The starting design is a 63-residue minibinder whose two helices lie against a helical face of its target, the flagellar protein FlgN from Carboxydothermus.

Target sequence, possibly one domain of the protein: MEEGIKELFRKEVRLLAELLVIIDEQIQNILEQKIDDFSKNLQKMAGIATEVAEVEKERYAATYGRDFSDEDAEVITALKEHARKVQEKNETLTLLLRQELSFNQFLQKNLLPEGNNSILDRQV

Starting binder: MDDDLEDLAVILYKMVEQQMEILEEIMESKSESEDGEEPREEAIKKLEEALEVLEEEVKENKE

Predicted complex (target, then binder):
């Protein structure tokens, strides 16, 4: 594999490594109920995902119709491992998000989050 | 078979989209109690704009 092509794989790995850090932050933001910080980091995640899509487009074009050797396995394996870790952490994050949503919906229906007037369910 | 590497942009797009949808539901749940959450509306708008950019890039990868 050409060194320029290997650098495309390495760039994608670095972008996924950044995503892994941000996903860890998102898990912490949900656990600490920092919803506004979660929103800001989600914008960062979208930006990094866009960069991944751009690099992936270049990588596909550069690798089209090529076979990879055992010599290339290290960088390809690194990319696959990072992608798998991103998906694993996202599954955890998604579970936490759904739990937070369910908890908010429970509070809305049963406890009136404002504690203002339990009177006649907001008089409506 | 091993097209995982070719679908990564799509996977990340779906990840971000799913998180945004759930986040929007959470934010709407809280703001239904109190109108005038302009900073949160601005944050949602920025997220939607970022997701549109990502979606366009992902579509270009499929061409």
């Amino acid at each position: 594999m050409e060194e320029g092509i290997k650098e495309l794989f390495r760039k994608e790995v670095r972008l996924l490594a950044e995503l892994l850090v941000i996903i860890d932050e998102q898990i912490q933001n949900i656990l600490e109920q920092k919803i506004d910080d979660f929103s800001k980091n989600l914008q960062k995640m979208a930006g990094i995902a866009t960069e991944v899509a751009e690099v992936e487009k270049e990588r596909y074009a550069a690798t089209y119709g090529r076979d990879f050797s055992d010599e290339d396995a290290e960088v390809i394996t690194a990319l696959k491992e990072h992608a798998r870790k991103v998906q694993e952490k996202n599954e955890t994050l998604t579970l936490l998000l759904r739990q937070e949503l369910s908890f908010n919906q429970f509070l809305q229906k049963n406890l009136l989050p404002e504690g203002n007037n339990s009177i006649l369910d907001r008089q409506v | 078979m091993d097209d995982d590497l070719e679908d990564l942009a799509v996977i990340l797009y779906k990840m971000v989209e799913q998180q945004m949808e759930i986040l929007e539901e959470i934010m709407e749940s809280k703001s239904e109690s109190e109108d005038g959450e302009e900073p949160r509306e601005e944050a949602i708008k920025k997220l939607e704009e970022a997701l549109e950019v990502l979606e366009e890039e992902v579509k270009e990868n499929k061409e």

The binder's first helix lays L8, L12, M15, V16, L23 and I26 along a largely hydrophobic surface. Midway, binder Q19 reaches among nonpolar side chains and hydrogen-bonds to target N90. The second helix runs alongside, from around target Q43 to target K57, and the N-terminal loop rests near target Y60.

All structures and binding outcomes here come from calculation, not measurement. Each new design is made from, and compared with, the working design, the best one so far.

## Design 1: L8R and A43V

With L8R and A43V, computed binding drops sharply, and no reliable pose emerges. Binder L8 ordinarily sits against target L16, V52 and A83, a nonpolar recess that probably suits a long, charged arginine poorly. Binder A43 only grazes the target, though its change may contribute.

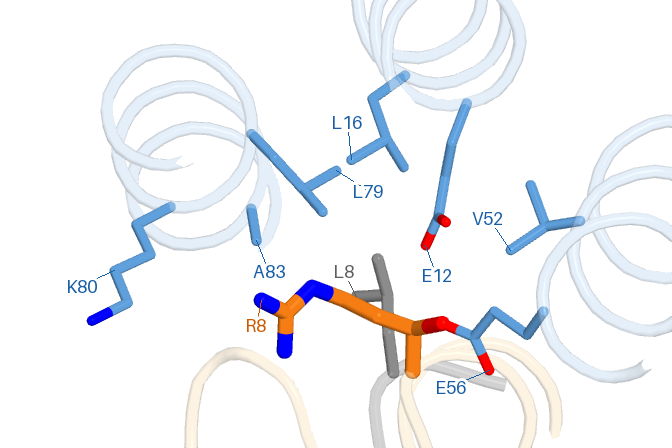
L8R among target L16, V52, E56 and A83, with the old side chain gray, the new one orange and target residues blue. In every panel, a dashed line is a polar contact in that particular model; the text goes by what most predictions agree on, which may be fewer bonds.

## Design 2: M15L and Q19Y

M15L with Q19Y is strongly disfavored by the calculation, which cannot place the binder with confidence. In the working design, M15 lies on target V86 and N90, while Q19 fits among target L42, M45, L93 and L97. A tyrosine ring may be too bulky there and unable to reproduce the hydrogen bond to target N90, but either change could be responsible.

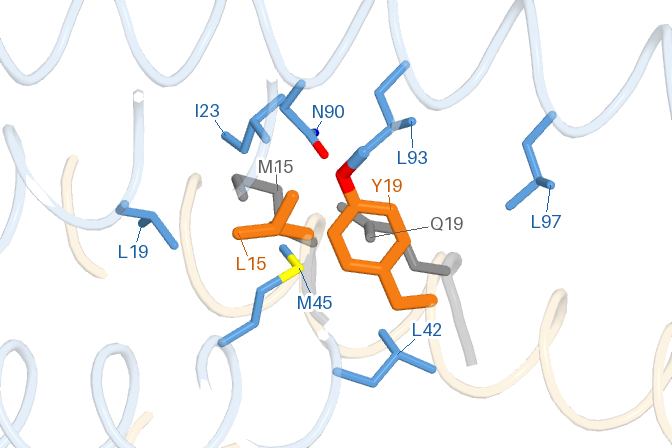
Q19Y and M15L beside target L42, M45, N90, L93 and L97.

## Design 3: M20L and N61V

The design carrying M20L and N61V is predicted to bind better and becomes the working design. At the end of the second helix, valine trades asparagine's hydrogen bond to the backbone of target A53 for broader packing on target A53, E56 and K57, a plausible benefit. Binder residue 20 only brushes target L42 in either form. Elsewhere, binder Q18 gains a hydrogen bond to target T94.

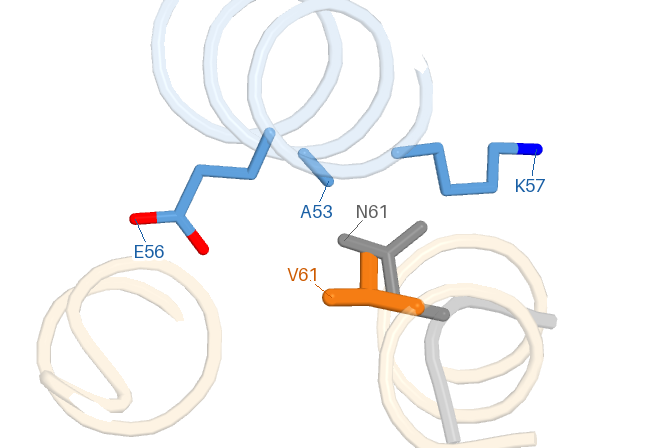
N61V next to target A53, E56 and K57.

## Design 4: S29T and L47V

Computed binding goes down with S29T and L47V, and neither is kept. Binder T29 settles against target N104, which serine hardly reaches, and V47 retains leucine's partners, target L42 and Q43. The contacts do not explain the loss, although both new residues are beta-branched and generally less at home in helices.

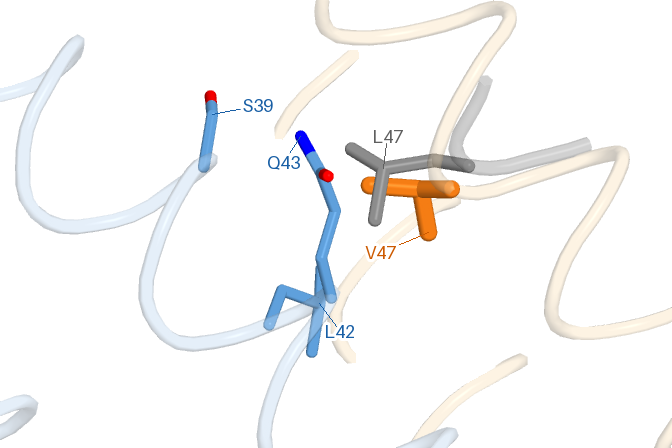
L47V facing target S39, L42 and Q43.

## Design 5: M1E and E60A

M1E and E60A leave computed binding about level, so the working design stands. Binder residue 1 has no lasting contact either way. Alanine removes the salt bridge from binder E60 to target K57, suggesting that this ion pair contributes little.

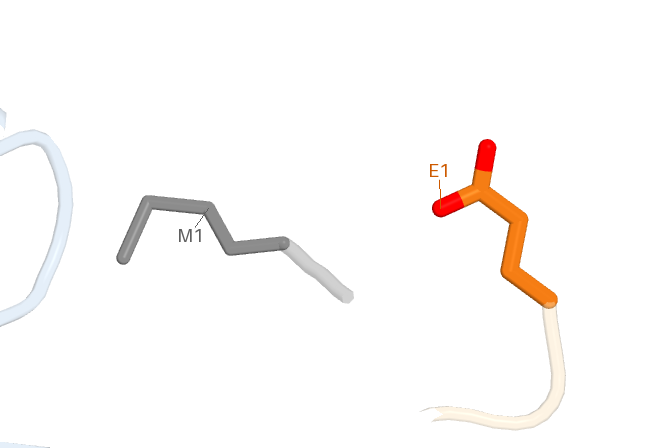
M1E, with the old binder laid onto the new pose and no target residue near enough to draw.

## Design 6: D2I and E57K

The calculation favors D2I with E57K, and both are carried forward. Binder E57 lies close to target E54, acid beside acid, and lysine turns that likely repulsion into a salt bridge. The new I2 only grazes target K80, while binder E6 regains contact with target Y60. Charge matching is the readiest explanation, though it is not tested alone.

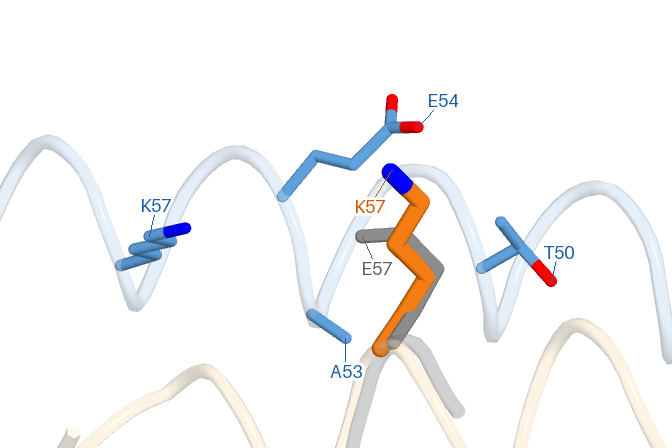
Binder change E57K near target T50, A53, E54 and K57.

## Design 7: I11K and E32K

With I11K and E32K, the design is predicted to bind about as well as before, and it is set aside. Binder residue 11 skims target Q87 in both forms. Binder E32's hydrogen bond to target Q108 is lost, apparently at little cost at this edge of the interface.

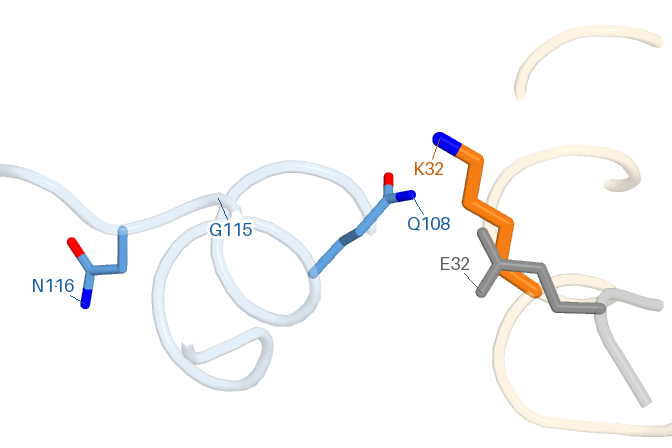
E32K near target Q108, G115 and N116.

## Design 8: L23Y and I26Y

L23Y and I26Y make little difference to computed binding and are not adopted. Binder Y23 keeps leucine's contacts with target F38 and S39. Binder Y26 stays on target L101, exchanging target E100 for I35 and N104. This region seems to have room for rings without rewarding them.

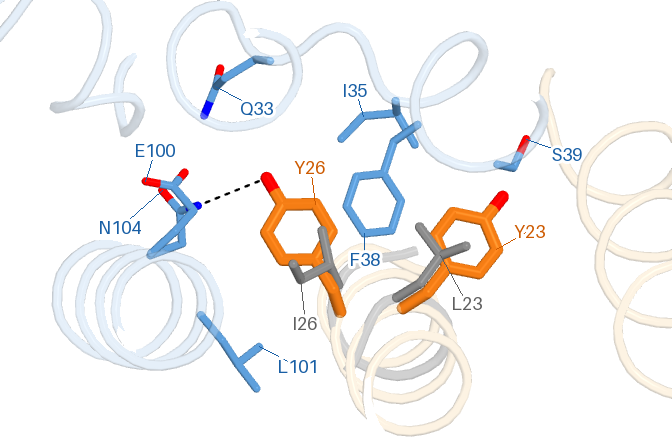
I26Y and L23Y among target I35, F38, S39, L101 and N104.

## Design 9: D4P and L20I

Computed binding goes up with D4P and L20I, and both join the working design. Where aspartate has no stable partner, P4 rests on target F9 and F68, and binder I2 now meets target A73 and I76. The loop gives up backbone hydrogen bonds to target Y60 for this hydrophobic patch, perhaps helped by proline's rigidity. Binder I20 also sits more fully on target L42, so the credit may be shared.

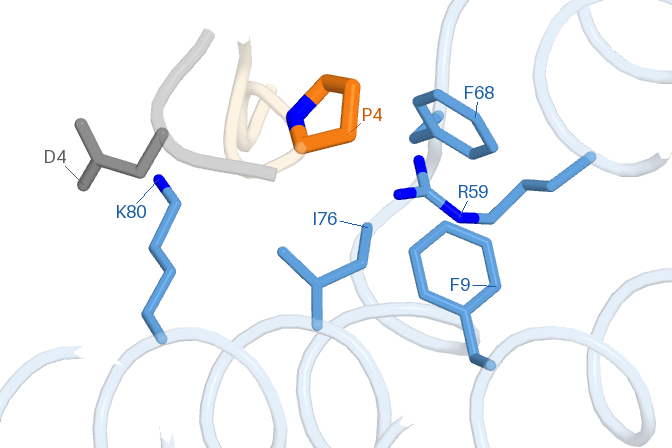
D4P near target F9, F68 and I76, with the old binder laid onto the new pose.

## Design 10: L5M and E60Y

The design with L5M and E60Y is predicted to bind far worse and is dropped. Unlike the lightly engaged leucine, M5 occupies target F9, F68 and I76. The pose shifts, and binder I2 and D3 lose their holds on the target, so methionine may be competing with its own loop for the patch. Binder Y60 loses the salt bridge to target K57, but design 5 tolerates that loss.

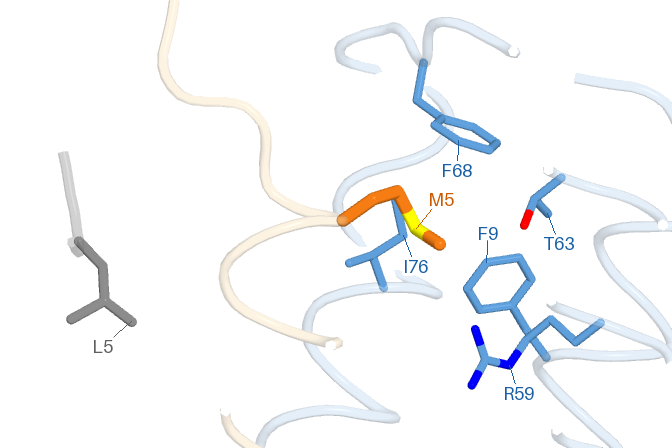
L5M near target F9, F68 and I76, with the old binder superimposed on the new pose.

## Design 11: Q18H and K57H

Q18H and K57H send computed binding steeply down, and the working design stays. Binder residue 18 loses its hydrogen bond to target T94, and binder residue 57 its salt bridge to target E54. In a shifted pose, H18 meets target N90 and E91, and H57 meets target E56 and Y60. Histidine, shorter than lysine and mostly neutral, is probably a poorer partner for the acid.

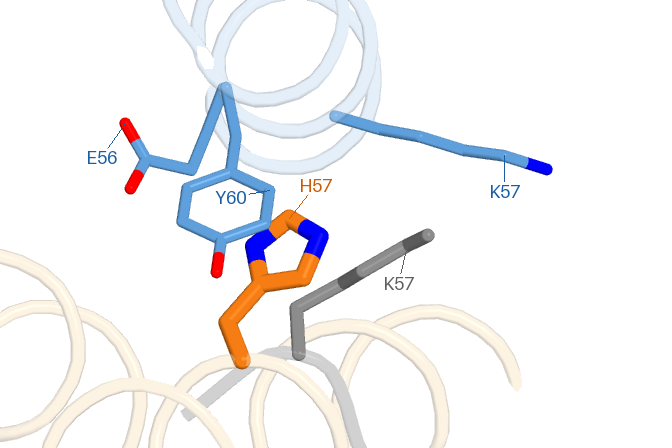
Binder change K57H near target E56, K57 and Y60, with the old binder laid onto the new pose.

## Design 12: I26N and V61Y

I26N with V61Y is heavily disfavored by the calculation and is discarded. No dependable pose is found, so only the old contacts offer clues. Asparagine puts a polar amide where isoleucine covers target L97 and L101, while tyrosine may crowd valine's seat on target A53, E56 and K57.

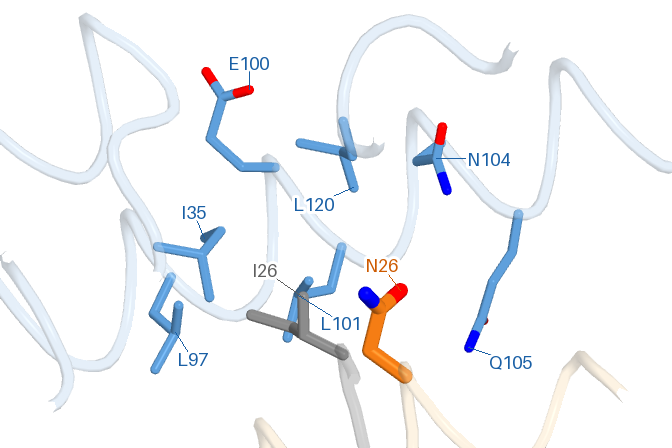
I26N among target I35, L97, E100, L101 and N104.

## Design 13: E25L and V58I

E25L and V58I lower computed binding and are left behind. Binder residue 25 still lies on target L101, and binder residue 58 still just reaches target A53, so local contacts offer no explanation. Farther off, binder L12 loses target L16 and binder V61 loses target E56, hinting at altered seating.

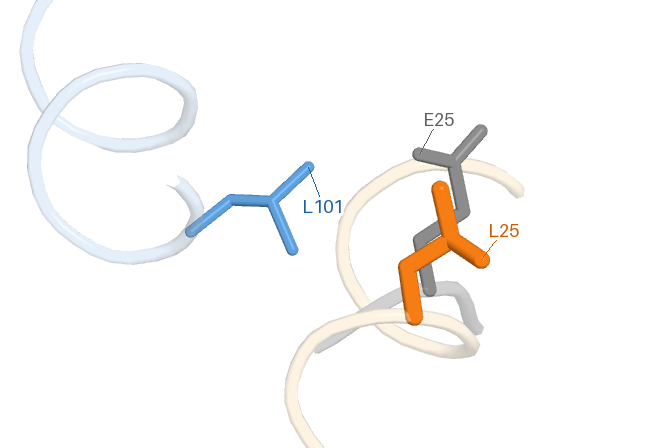
E25L beside target L101.

## Design 14: I2K and I26F

The calculation disfavors I2K with I26F, and neither is retained. Lysine abandons isoleucine's contacts with target A73 and I76. Binder F26 meets target I35, L101 and N104, just as the tolerated tyrosine does in design 8, which makes the lost loop anchor the likelier cause.

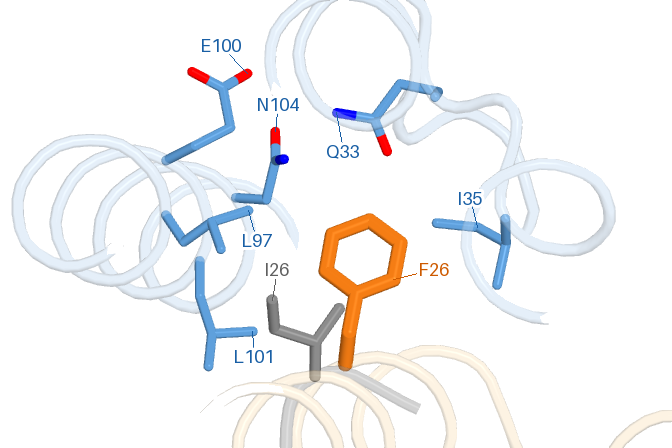
I26F among target I35, L97, L101 and N104.

## Design 15: M1Q and L8I

Computed binding is essentially unchanged by M1Q and L8I, so the working design remains. Binder residue 1 stays marginal. Binder I8 keeps target L16 and the backbone hydrogen bond to target E56, swapping target V52 for L79 and A83. The recess appears to accept another aliphatic side chain of the same size.

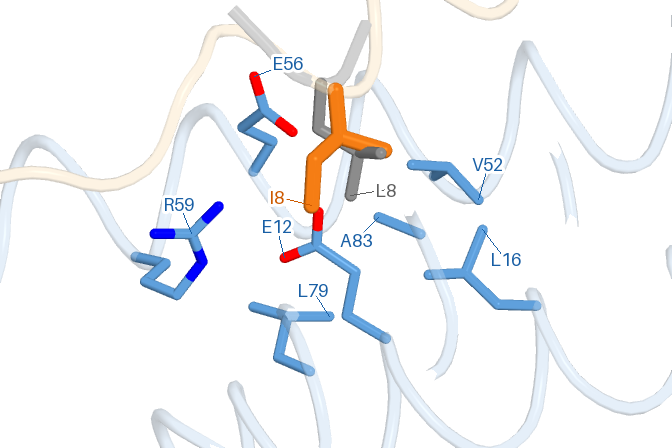
L8I among target L16, V52, E56, L79 and A83.

## Design 16: K57Y and V61P

With K57Y and V61P, the design is predicted to bind much worse and is rejected. Tyrosine replaces the salt bridge to target E54 with a hydrogen bond. Proline loses valine's packing on target A53, E56 and K57 and, lacking a backbone NH, may disturb the end of the helix. Binder I2 also leaves its patch.

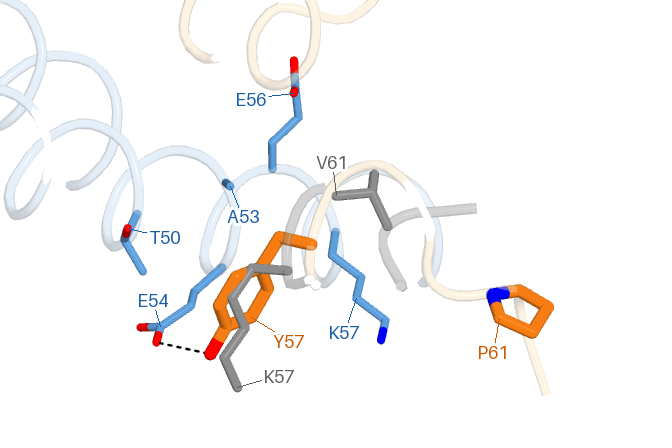
Binder changes K57Y and V61P opposite target T50, A53, E54, E56 and K57.

## Design 17: I11K and L54M

I11K and L54M bring computed binding down and are not kept. Binder K11 loosens the contact with target Q87, and M54 holds target A49 but loses target T50. Binder I2 and D3 lose contacts too. Since design 7 tolerates I11K, suspicion falls on methionine, although I11 is more engaged in the present working design.

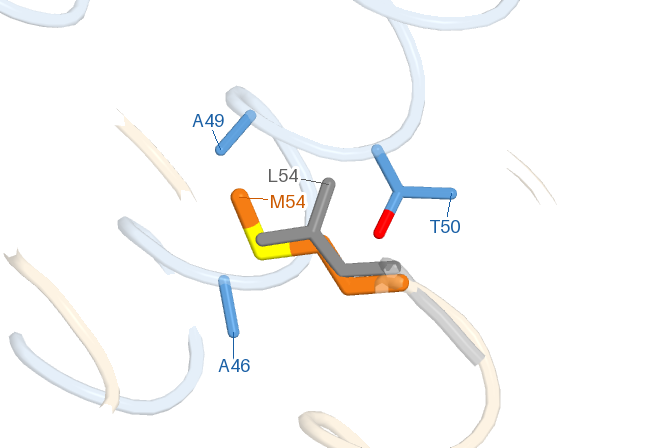
L54M beside target A46, A49 and T50.

## The final design and what the target wants

The best overall is design 9, predicted to bind far better than the start, with a confidently modelled interface. It carries D2I, D4P, M20I (by way of leucine), E57K and N61V.

Final binder: MIDPLEDLAVILYKMVEQQIEILEEIMESKSESEDGEEPREEAIKKLEEALEVLEEKVKEVKE

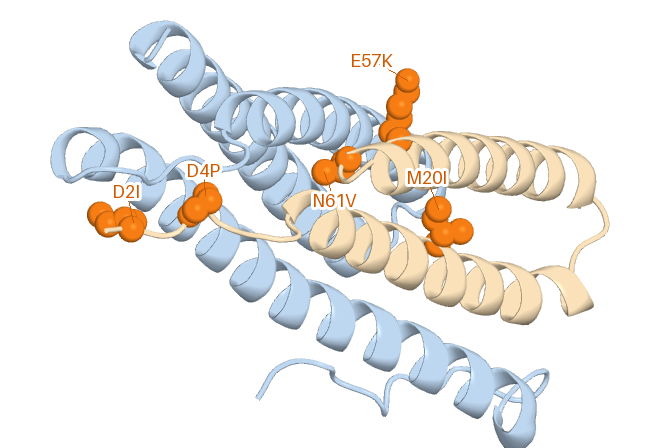
The final complex, with the target pale blue, the binder pale orange and side chains that differ from the start as orange spheres.

Because the changes come in pairs, preferences at single positions are inferences. The predictions favor a hydrophobic face on the binder's first helix: leucine or isoleucine at 8, then L12, M15, V16, I20, L23 and I26, with Q18 and Q19 supplying hydrogen bonds to target T94 and N90. On the second helix they favor leucines at 47 and 54, a positive charge at 57 facing target E54, and a compact nonpolar residue at 61. In the loop, they favor I2 and P4 on the patch formed by target F9, F68, A73 and I76.

Binder positions 1 and 32 appear permissive, the salt bridge from 60 seems dispensable, and tyrosines fit at 23 and 26 without gain. The predictions argue against lysine at binder position 2, arginine at 8, methionine at 5, a small polar residue at 26, large rings at 19 or 61, proline at 61, and giving up the lysine at 57.